Q: How does an antibody grip a largely helical surface where arginines and histidines lie among acidic and aromatic side chains? That is the problem posed by this DUF2218 domain-containing protein from Actinomycetes.

The target sequence: MLRSEARIVTDRPGRYLAQLCRHFSHKITTEWTDERGFADFGFGTCTLLAEDGTLVLLAQGTDEPGLSRVEYVVGDHLERFAARDGLTARWSRPSPT

The starting antibody Fv: VH: QVELVQSGAEVKKPGESLKISCKGSGYTFTDFRIGWVRQAPGKGLEWMGEIDPLTSWTEYSPSFQGQVTISADKSISTAYLQWSSLKASDTAMYYCARAGLGLTALDYWGQGTLVTVSS VL: DIALTQPASVSGSPGQSITISCTGTSSDPEDDYFISWYQQHPGKAPKLMIYEDSKRASGVSNRFSGSKSGNTASLTISGLQAEDEADYYCSSDDSYNLIYVFGGGTKLTVL

Co-folded model of the target and the binder:
């Protein structure tokens, strides 16, 4: 499994988590609580965590194209939802071990 | 110079299929979403939906969900709007537009494709 | 869901200032959205004039200005000219559902 993480500083992490999950639930399998969400895009997955002052996005894919698609789809939607806050998703990938 | 060039006018009968195109040039096609906007004769603008050509992710207005298919071929910088079975009420001008400014604003528009559906 | 309401028509004389309103209503009072404005001459594609409530698109005259207060956006055209006669549409994305919406349009007549 390939993995990627984005950490977004915001005073509204729970709002954006719910907004992303609600939106994606119209097309794909998605489940969420106030603090945690999960979306299965088929080509990859994303876990969402609302931490104090931070939204955490954890993308996974079985290959690089699948992981890249998750990063771009989730990142684009966050940036559109949070346009007034100017939030961006900056993804980092851990080194293979 | 950003440019969106649409396919030519179409005259069709009810029940026929149709696929119209929108080719982008003068920019990196996969950096921007392409939206489709309908304008019935003498009427206002209606957003139909959009596609991100990089990921093929689509969004549809509820009014058009299941009524049309939006797609793209990024290898030729082209977006498409497609009907499987046209109705007379599909008679309209159809615009493609690039979603570029402020993440949501449609900053460049195609010239329009007039679709006429009549018996 | 956001619905945008515009007057059907406005008119003004050359050299005057006019304002076109766009009033939004939303089923979610916490919706946070931007307004854009488009100009459309007869037989032509729309042209983006204003985005993010008040920012002018490239090449748009400073005679055009946008503002938003509460749920009402305004497009102001100063120094009205004959070529400003056109249809004007406001638009917004519903940031909660990513549904893009146009107002009904306003026909501007220059007398």
């Amino acid at each position: 499994m390939l993995r990627s993480e984005a950490r977004i500083v915001t005073d509204r992490p729970g709002r954006y988590l719910a907004q992303l999950c609600r939106h994606f639930s119209h097309k794909i399998t998605t489940e969420w609580t106030d603090e945690r969400g999960f979306a299965d895009f088929g080509f990859g997955t994303c876990t969402l965590l609302a931490e104090d002052g931070t939204l955490v996005l954890l993308a996974q894919g079985t290959d690089e194209p699948g992981l890249s698609r998750v990063e771009y789809v989730v990142g684009d939607h966050l940036e559109r939802f949070a346009a007034r806050d100017g939030l961006t998703a900056r993804w980092s990938r851990p080194s293979p071990t | 110079q950003v440019e969106l060039v649409q396919s030519g006018a179409e005259v069709k009968k009810p029940g026929e299929s149709l696929k119209i195109s929108c080719k982008g040039s003068g920019y990196t096609f996969t950096d921007f979403r392409i939206g489709w906007v309908r304008q019935a004769p003498g009427k206002g603008l209606e957003w139909m939906g959009e596609i991100d050509p990089l990921t093929s992710w689509t969004e549809y207005s509820p009014s058009f969900q299941g009524q049309v298919t939006i797609s793209a071929d990024k290898s030729i910088s082209t977006a498409y709007l497609q009907w499987s079975s046209l109705k007379a009420s599909d008679t309209a001008m159809y615009y493609c537009a690039r979603a570029g400014l402020g993440l949501t604003a449609l900053d460049y528009w195609g010239q329009g494709t007039l679709v006429t559906v009549s018996s | 869901d956001i619905a945008l309401t515009q007057p059907a028509s406005v008119s003004g004389s050359p050299g005057q200032s006019i304002t076109i309103s766009c009033t939004g209503t939303s089923s979610d009072p916490e919706d946070d959205y931007f307004i854009s404005w488009y100009q459309q001459h007869p037989g032509k594609a729309p042209k983006l004039m204003i985005y993010e409530d008040s920012k002018r698109a490239s090449g748009v005259s400073n005679r055009f200005s946008g503002s938003k207060s509460g749920n009402t956006a305004s497009l102001t055209i100063s120094g009205l000219q004959a070529e400003d006669e056109a249809d004007y549409y406001c638009s917004s994305d519903d940031s909660y559902n990513l549904i893009y919406v146009f107002g009904g349009g306003t026909k501007l007549t220059v007398l």

A: It has to pair charges and cover nonpolar surface without stranding polar groups away from water. All the structures here are predictions, and each verdict on binding is computed from them rather than measured. HC and LC mark the antibody's heavy and light chains, and residues with neither label belong to the target. Numbering is sequential along each chain. Each round is compared with the baseline, the best design up to that point.

Q: What happens with HC T55Y and LC F34E together?

A: The pair is predicted to diminish binding greatly. In the baseline, HC Thr55 makes a backbone hydrogen bond with target Arg69 and rests against Val73, while LC Phe34 covers Ala83 and Arg84. The variant cannot be placed reliably, so its contacts are unknown, and neither mutation can be blamed alone.

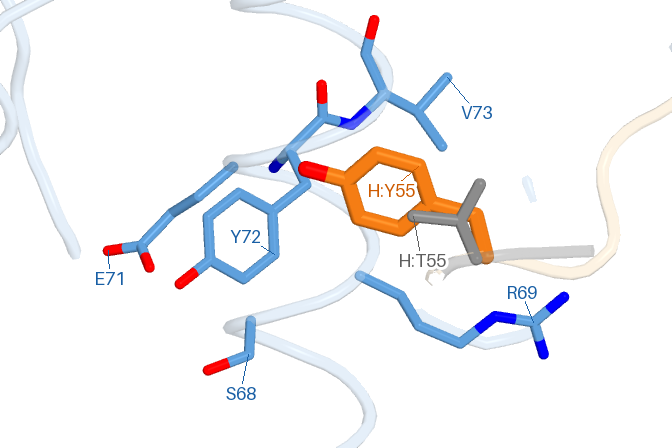
HC T55Y overlaid on the baseline pose near target Arg69 and Val73, with the old side chain gray, the new one orange and target residues blue. These views use one predicted model apiece and draw its polar contacts as dashes; the text goes by what most predictions agree on, which may be fewer bonds.

Q: What about LC Y96F?

A: Predicted binding is essentially unchanged. Removing the hydroxyl costs a hydrogen bond to target Arg22, but the ring still lies against Gln19 and Arg22. With small contact gains elsewhere, that bond appears dispensable.

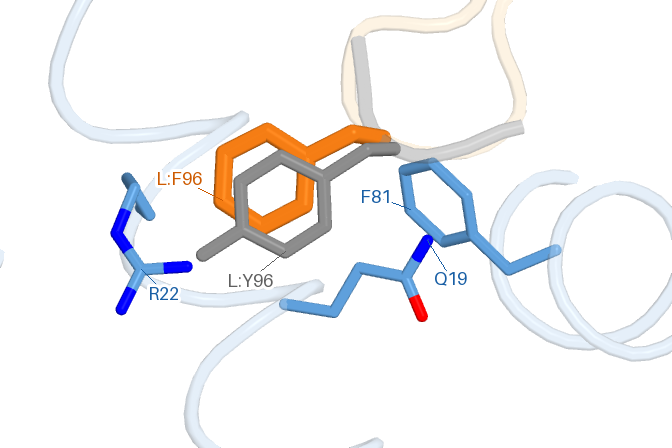
LC Y96F beside target Gln19, Arg22 and Phe81.

Q: And LC L98H, in the same loop?

A: The modelled interface deteriorates sharply. The leucine nestles among target His23, His77, Arg80 and Phe81. A rigid, polar imidazole may fit poorly there, but no dependable pose is available to show why.

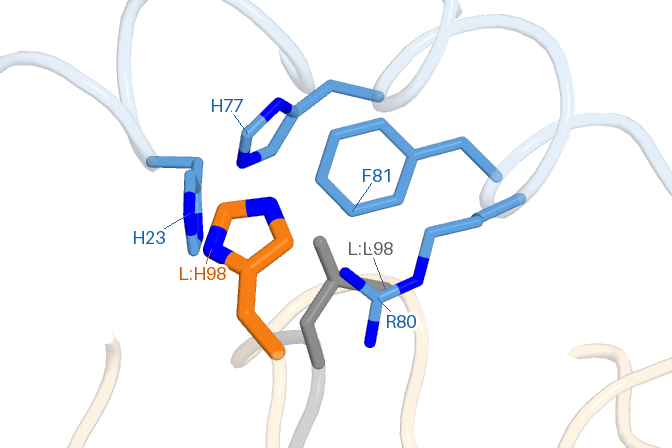
LC L98H overlaid on the baseline pose among target His23, His77, Arg80 and Phe81.

Q: How does HC G100K fare?

A: It is predicted to boost binding greatly and enters the baseline. Neither glycine nor lysine at this CDR-H3 position touches the target steadily. Elsewhere, HC Gly102 gains a backbone hydrogen bond to Asp76, and LC Asn97 a hydrogen bond to His26. Hydrogen bonds from HC Trp57 to His77 and LC Tyr96 to Arg22 disappear, and HC Leu103 loosens from Arg80. The benefit seems indirect, perhaps because replacing glycine restricts the loop's shape.

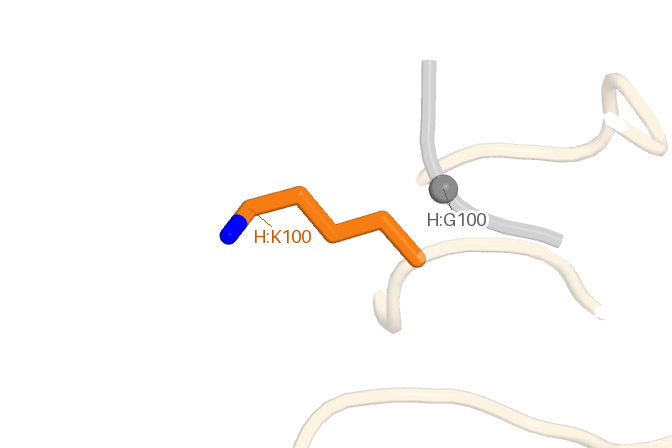
HC G100K, with no target residue near enough to draw.

Q: What does HC L101R do next door?

A: The modelled interface improves substantially, and the arginine is carried forward. Leucine lies against target Asp76, whereas arginine reaches Tyr72 as well. Its length and its positive charge near an acid plausibly help, although no salt bridge appears.

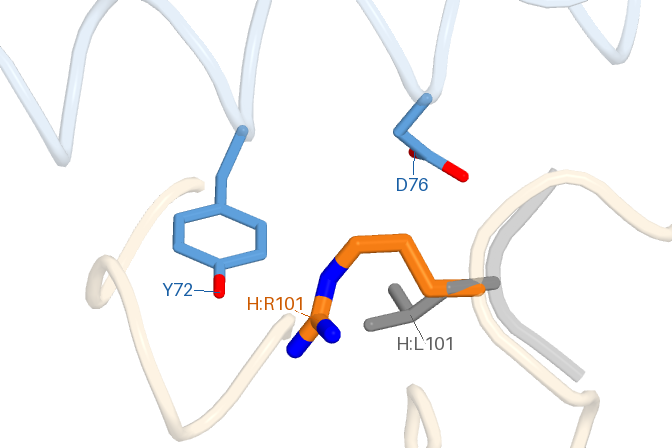
HC L101R with target Tyr72 and Asp76.

Q: And HC G102D?

A: This is computed to be strongly unfavorable. Glycine's backbone hydrogen bond to target Asp76 is lost, the new carboxylate sits near the similarly charged Glu79, and HC Arg101 leaves Tyr72. Both repulsion and a disturbed loop could contribute.

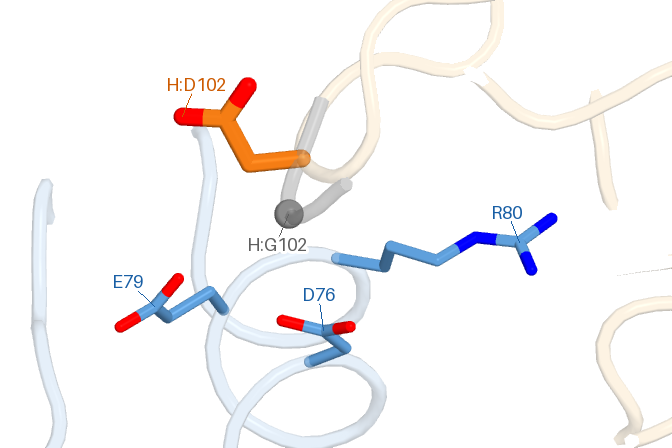
HC G102D near target Asp76, Glu79 and Arg80.

Q: What comes of pairing HC L54N with HC L103E?

A: Together they are predicted to diminish binding. HC residue 54 still meets target Tyr72, and HC residue 103 still only grazes Arg80. Asparagine may offer the ring a poorer nonpolar partner, but the contacts neither explain the loss nor separate the mutations.

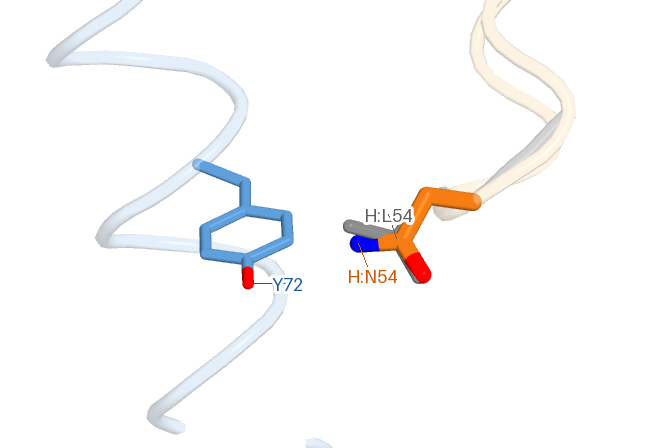
HC L54N beside target Tyr72.

Q: How about LC D53Y?

A: The computed effect is neutral. This CDR-L2 aspartate forms a salt bridge with target Arg84, while tyrosine finds no lasting contact. LC Asp32 also pairs with Arg84, which may make the bridge expendable.

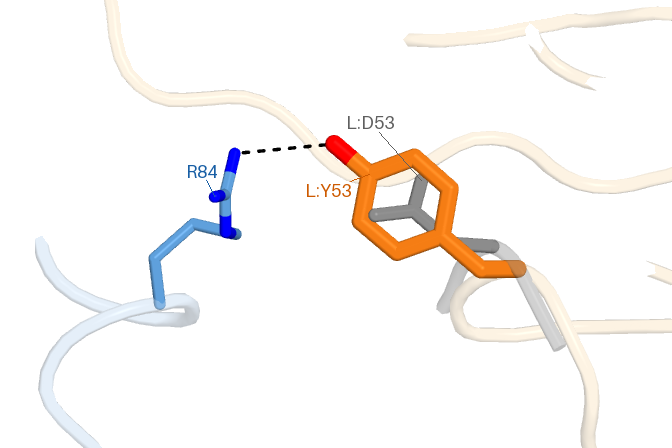
LC D53Y near target Arg84.

Q: What is the result of LC L98D?

A: Predicted binding holds about level, so leucine stays. Aspartate gives up the leucine's contacts with target His77, Arg80 and Phe81 and lies against His23. Elsewhere, HC Thr55 settles against Arg69 and HC Thr104 against Arg80, while LC Asp28 loses its salt bridge to Arg15 and HC Glu50 nears Asp76. These shifts may cancel out. Losing leucine therefore cannot by itself explain the histidine result.

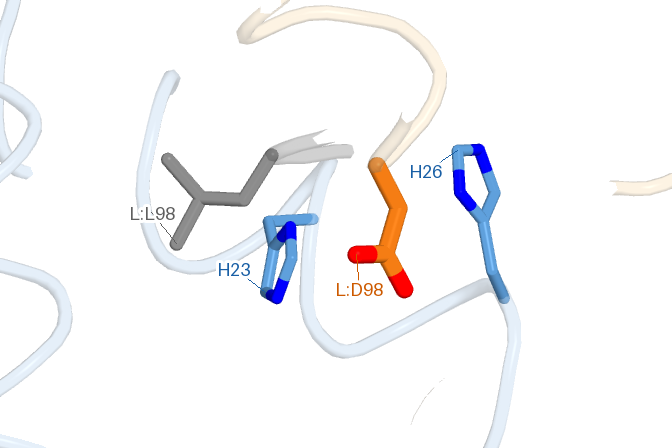
LC L98D near target His23 and His26, with the earlier binder overlaid on the new pose.

Q: What about HC G102H?

A: The modelled interface deteriorates severely. Histidine touches target Glu79, but the backbone bond to Asp76 and the contact between HC Arg101 and Tyr72 both vanish, as with aspartate. Two such different replacements sharing these losses suggests that the loop needs glycine's small size or backbone freedom.

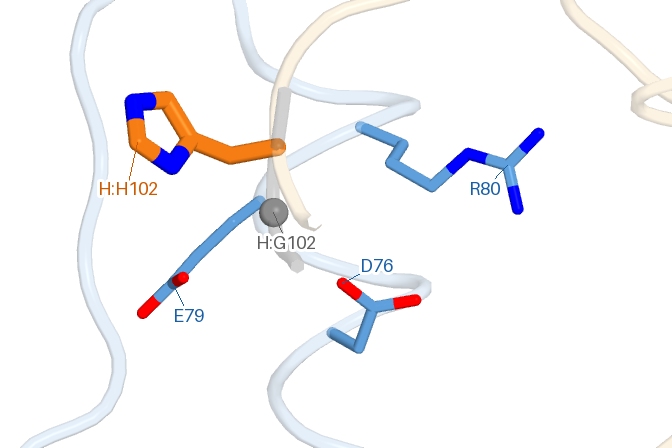
HC G102H near target Asp76, Glu79 and Arg80.

Q: And HC S56A?

A: It leaves the modelled interface about as good as before. Neither residue engages the target consistently, so this CDR-H2 hydroxyl seems to contribute little.

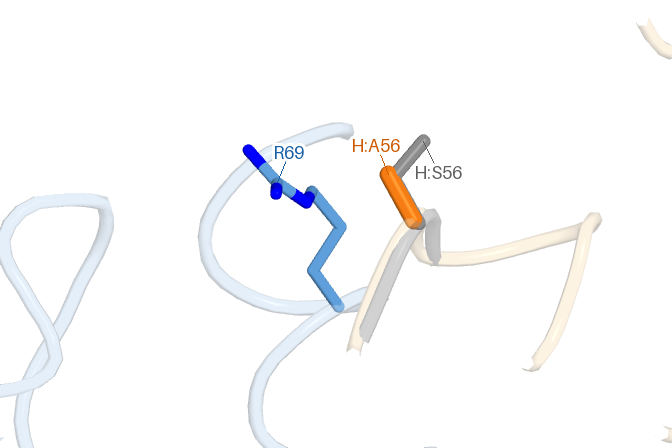
HC S56A in the vicinity of target Arg69.

Q: What does HC T55L do?

A: It is predicted to diminish binding sharply. Leucine keeps the contact with target Val73 but loses the backbone hydrogen bond to Arg69. The changes spread: HC Glu59 and LC Leu98 lose interactions with His77, and LC Glu30 its backbone bond to Arg15. HC Lys74 approaches the positive Arg69, though HC Glu59 gains a salt bridge to Lys27. The larger side chain may be nudging the whole antibody out of position.

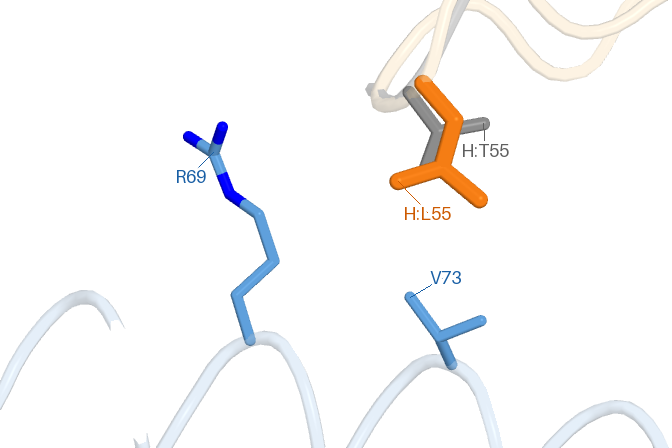
HC T55L by target Arg69 and Val73, with the earlier binder overlaid on the new pose.

Q: How do HC T55W and LC L98Y fare together?

A: The combination is computed to be highly unfavorable. Tryptophan keeps the backbone bond to target Arg69 and trades Val73 for packing against Ser68, Arg69 and Tyr72. LC Tyr98 meets His23 and His26 instead of His77, Arg80 and Phe81. HC Arg101 even gains a salt bridge to Glu79, so new contacts are no guarantee of a better prediction. Bulk at HC position 55 is a plausible problem, but this round does not isolate it.

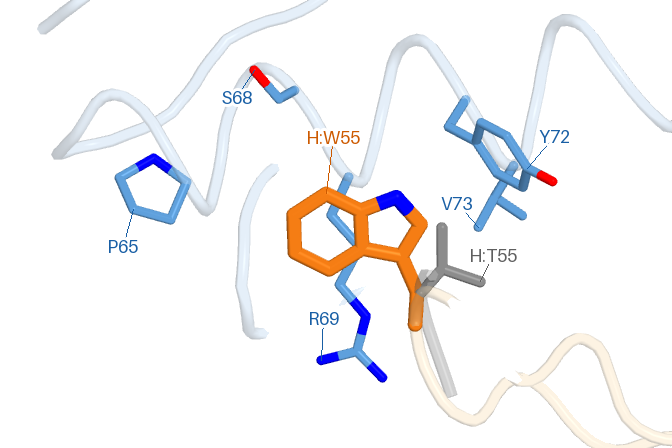
HC T55W among target Ser68, Arg69, Tyr72 and Val73.

Q: What follows from LC S95D?

A: There is no appreciable change in predicted binding. Serine's backbone hydrogen bond to target Gln19 gives way to glancing contacts with Arg15, Gln19 and Phe81. LC Asp32 also moves clear of the like-charged Asp85, possibly offsetting the loss.

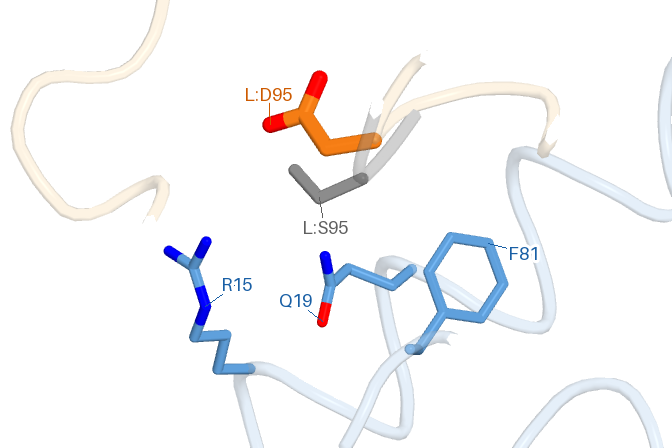
LC S95D near target Arg15, Gln19 and Phe81.

Q: And LC N97D?

A: The mutation is computed to be roughly neutral. The backbone hydrogen bond to target His23 survives, while the bond to His26 is lost at little apparent cost.

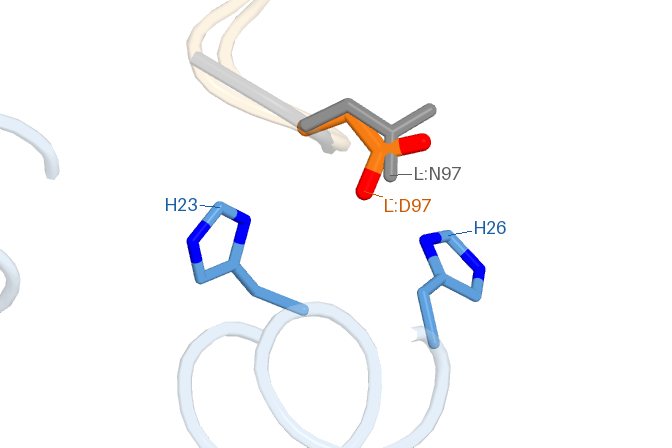
LC N97D beside target His23 and His26.

Q: What about HC L54Y with HC T58D?

A: The modelled interface improves, and both CDR-H2 mutations join the baseline. Tyrosine retains the contact with target Tyr72 and adds a hydrogen bond to Ser68. Aspartate keeps the backbone bond to Lys27 and replaces threonine's other hydrogen bond to that lysine with a salt bridge. HC Thr55 and HC Glu59 gain packing against Arg69 and His23 respectively, although HC Glu50 draws near Asp76. Either mutation, or both, could supply the benefit.

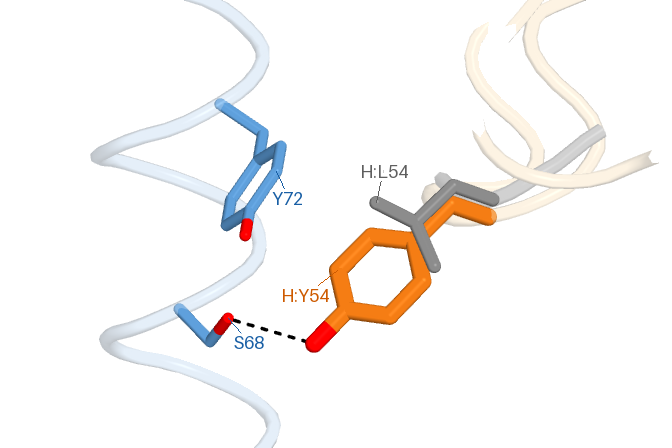
HC L54Y with target Ser68 and Tyr72.

Q: How does LC E30Q compare?

A: Predicted binding stays much the same. Glutamine preserves the backbone bond to target Arg15 and substitutes a hydrogen bond for the salt bridge, so a neutral polar partner seems sufficient. Elsewhere, HC Glu59 loses its packing against His23.

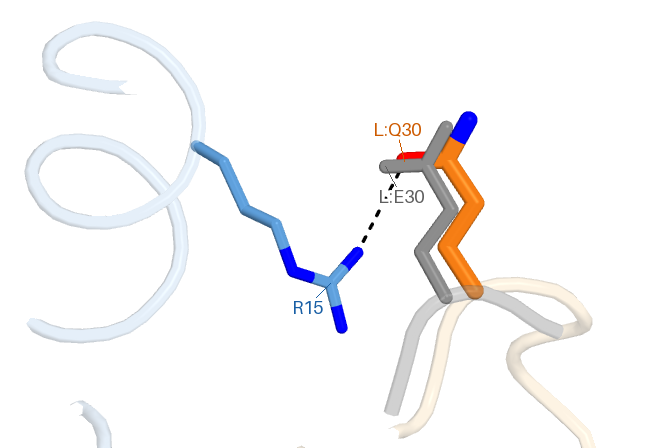
LC E30Q beside target Arg15.

Q: And HC L103I?

A: The modelled interface neither improves nor deteriorates noticeably. Both isomers merely brush target Arg80, so moving the branch point probably matters little.

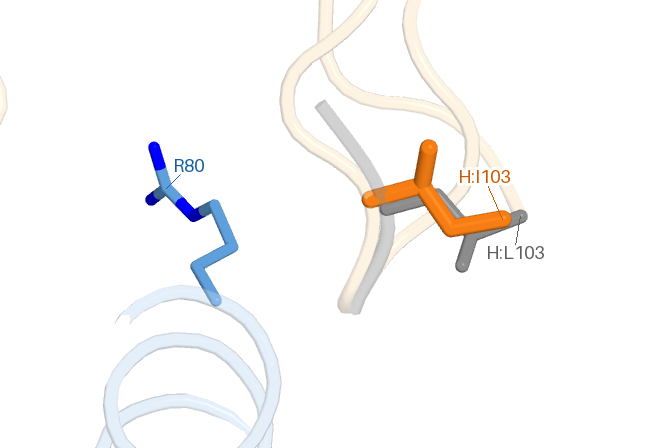
HC L103I near target Arg80.

Q: Which design comes out best overall?

A: The one carrying HC L54Y, T58D, G100K and L101R, with LC unchanged. Its interface is modelled with confidence, and its predicted binding is far better than the start's.

Its sequence: VH: QVELVQSGAEVKKPGESLKISCKGSGYTFTDFRIGWVRQAPGKGLEWMGEIDPYTSWDEYSPSFQGQVTISADKSISTAYLQWSSLKASDTAMYYCARAKRGLTALDYWGQGTLVTVSS VL: DIALTQPASVSGSPGQSITISCTGTSSDPEDDYFISWYQQHPGKAPKLMIYEDSKRASGVSNRFSGSKSGNTASLTISGLQAEDEADYYCSSDDSYNLIYVFGGGTKLTVL

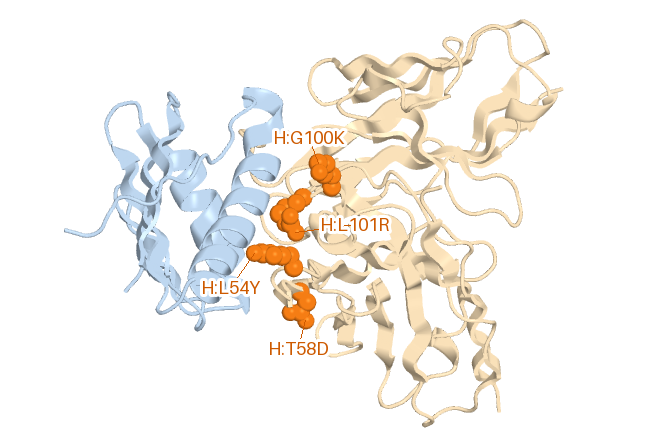
The final complex, with the target pale blue, the binder pale orange and side chains that differ from the start as orange spheres.

Q: So what does this target want from a binder?

A: The predictions favor an interface built on CDR-H2 and CDR-H3. In CDR-H3, they prefer HC Lys100, apparently acting indirectly, a long cationic HC Arg101 against Tyr72 and Asp76, and HC Gly102 bonding to Asp76 through the backbone. In CDR-H2, they prefer a compact HC Thr55 by Arg69 and Val73 and, as a pair, aromatic HC Tyr54 by Tyr72 with acidic HC Asp58 by Lys27.

Other contacts persist without being individually tested. HC Trp57 covers a largely nonpolar patch including Phe24, Phe41 and Val73, while HC Arg33 and HC Glu50 pair with Asp76 and Arg80 respectively. LC Asp32 and LC Phe34 hold Arg84. The LC acids at positions 30 and 53 also face arginines, but either charge alone can be spared.

The predictions argue against aspartate or histidine at HC 102, histidine at LC 98, and the combination of HC Asn54 with HC Glu103. They also disfavor leucine at HC 55, and possibly the larger aromatics there, which appear only alongside other mutations.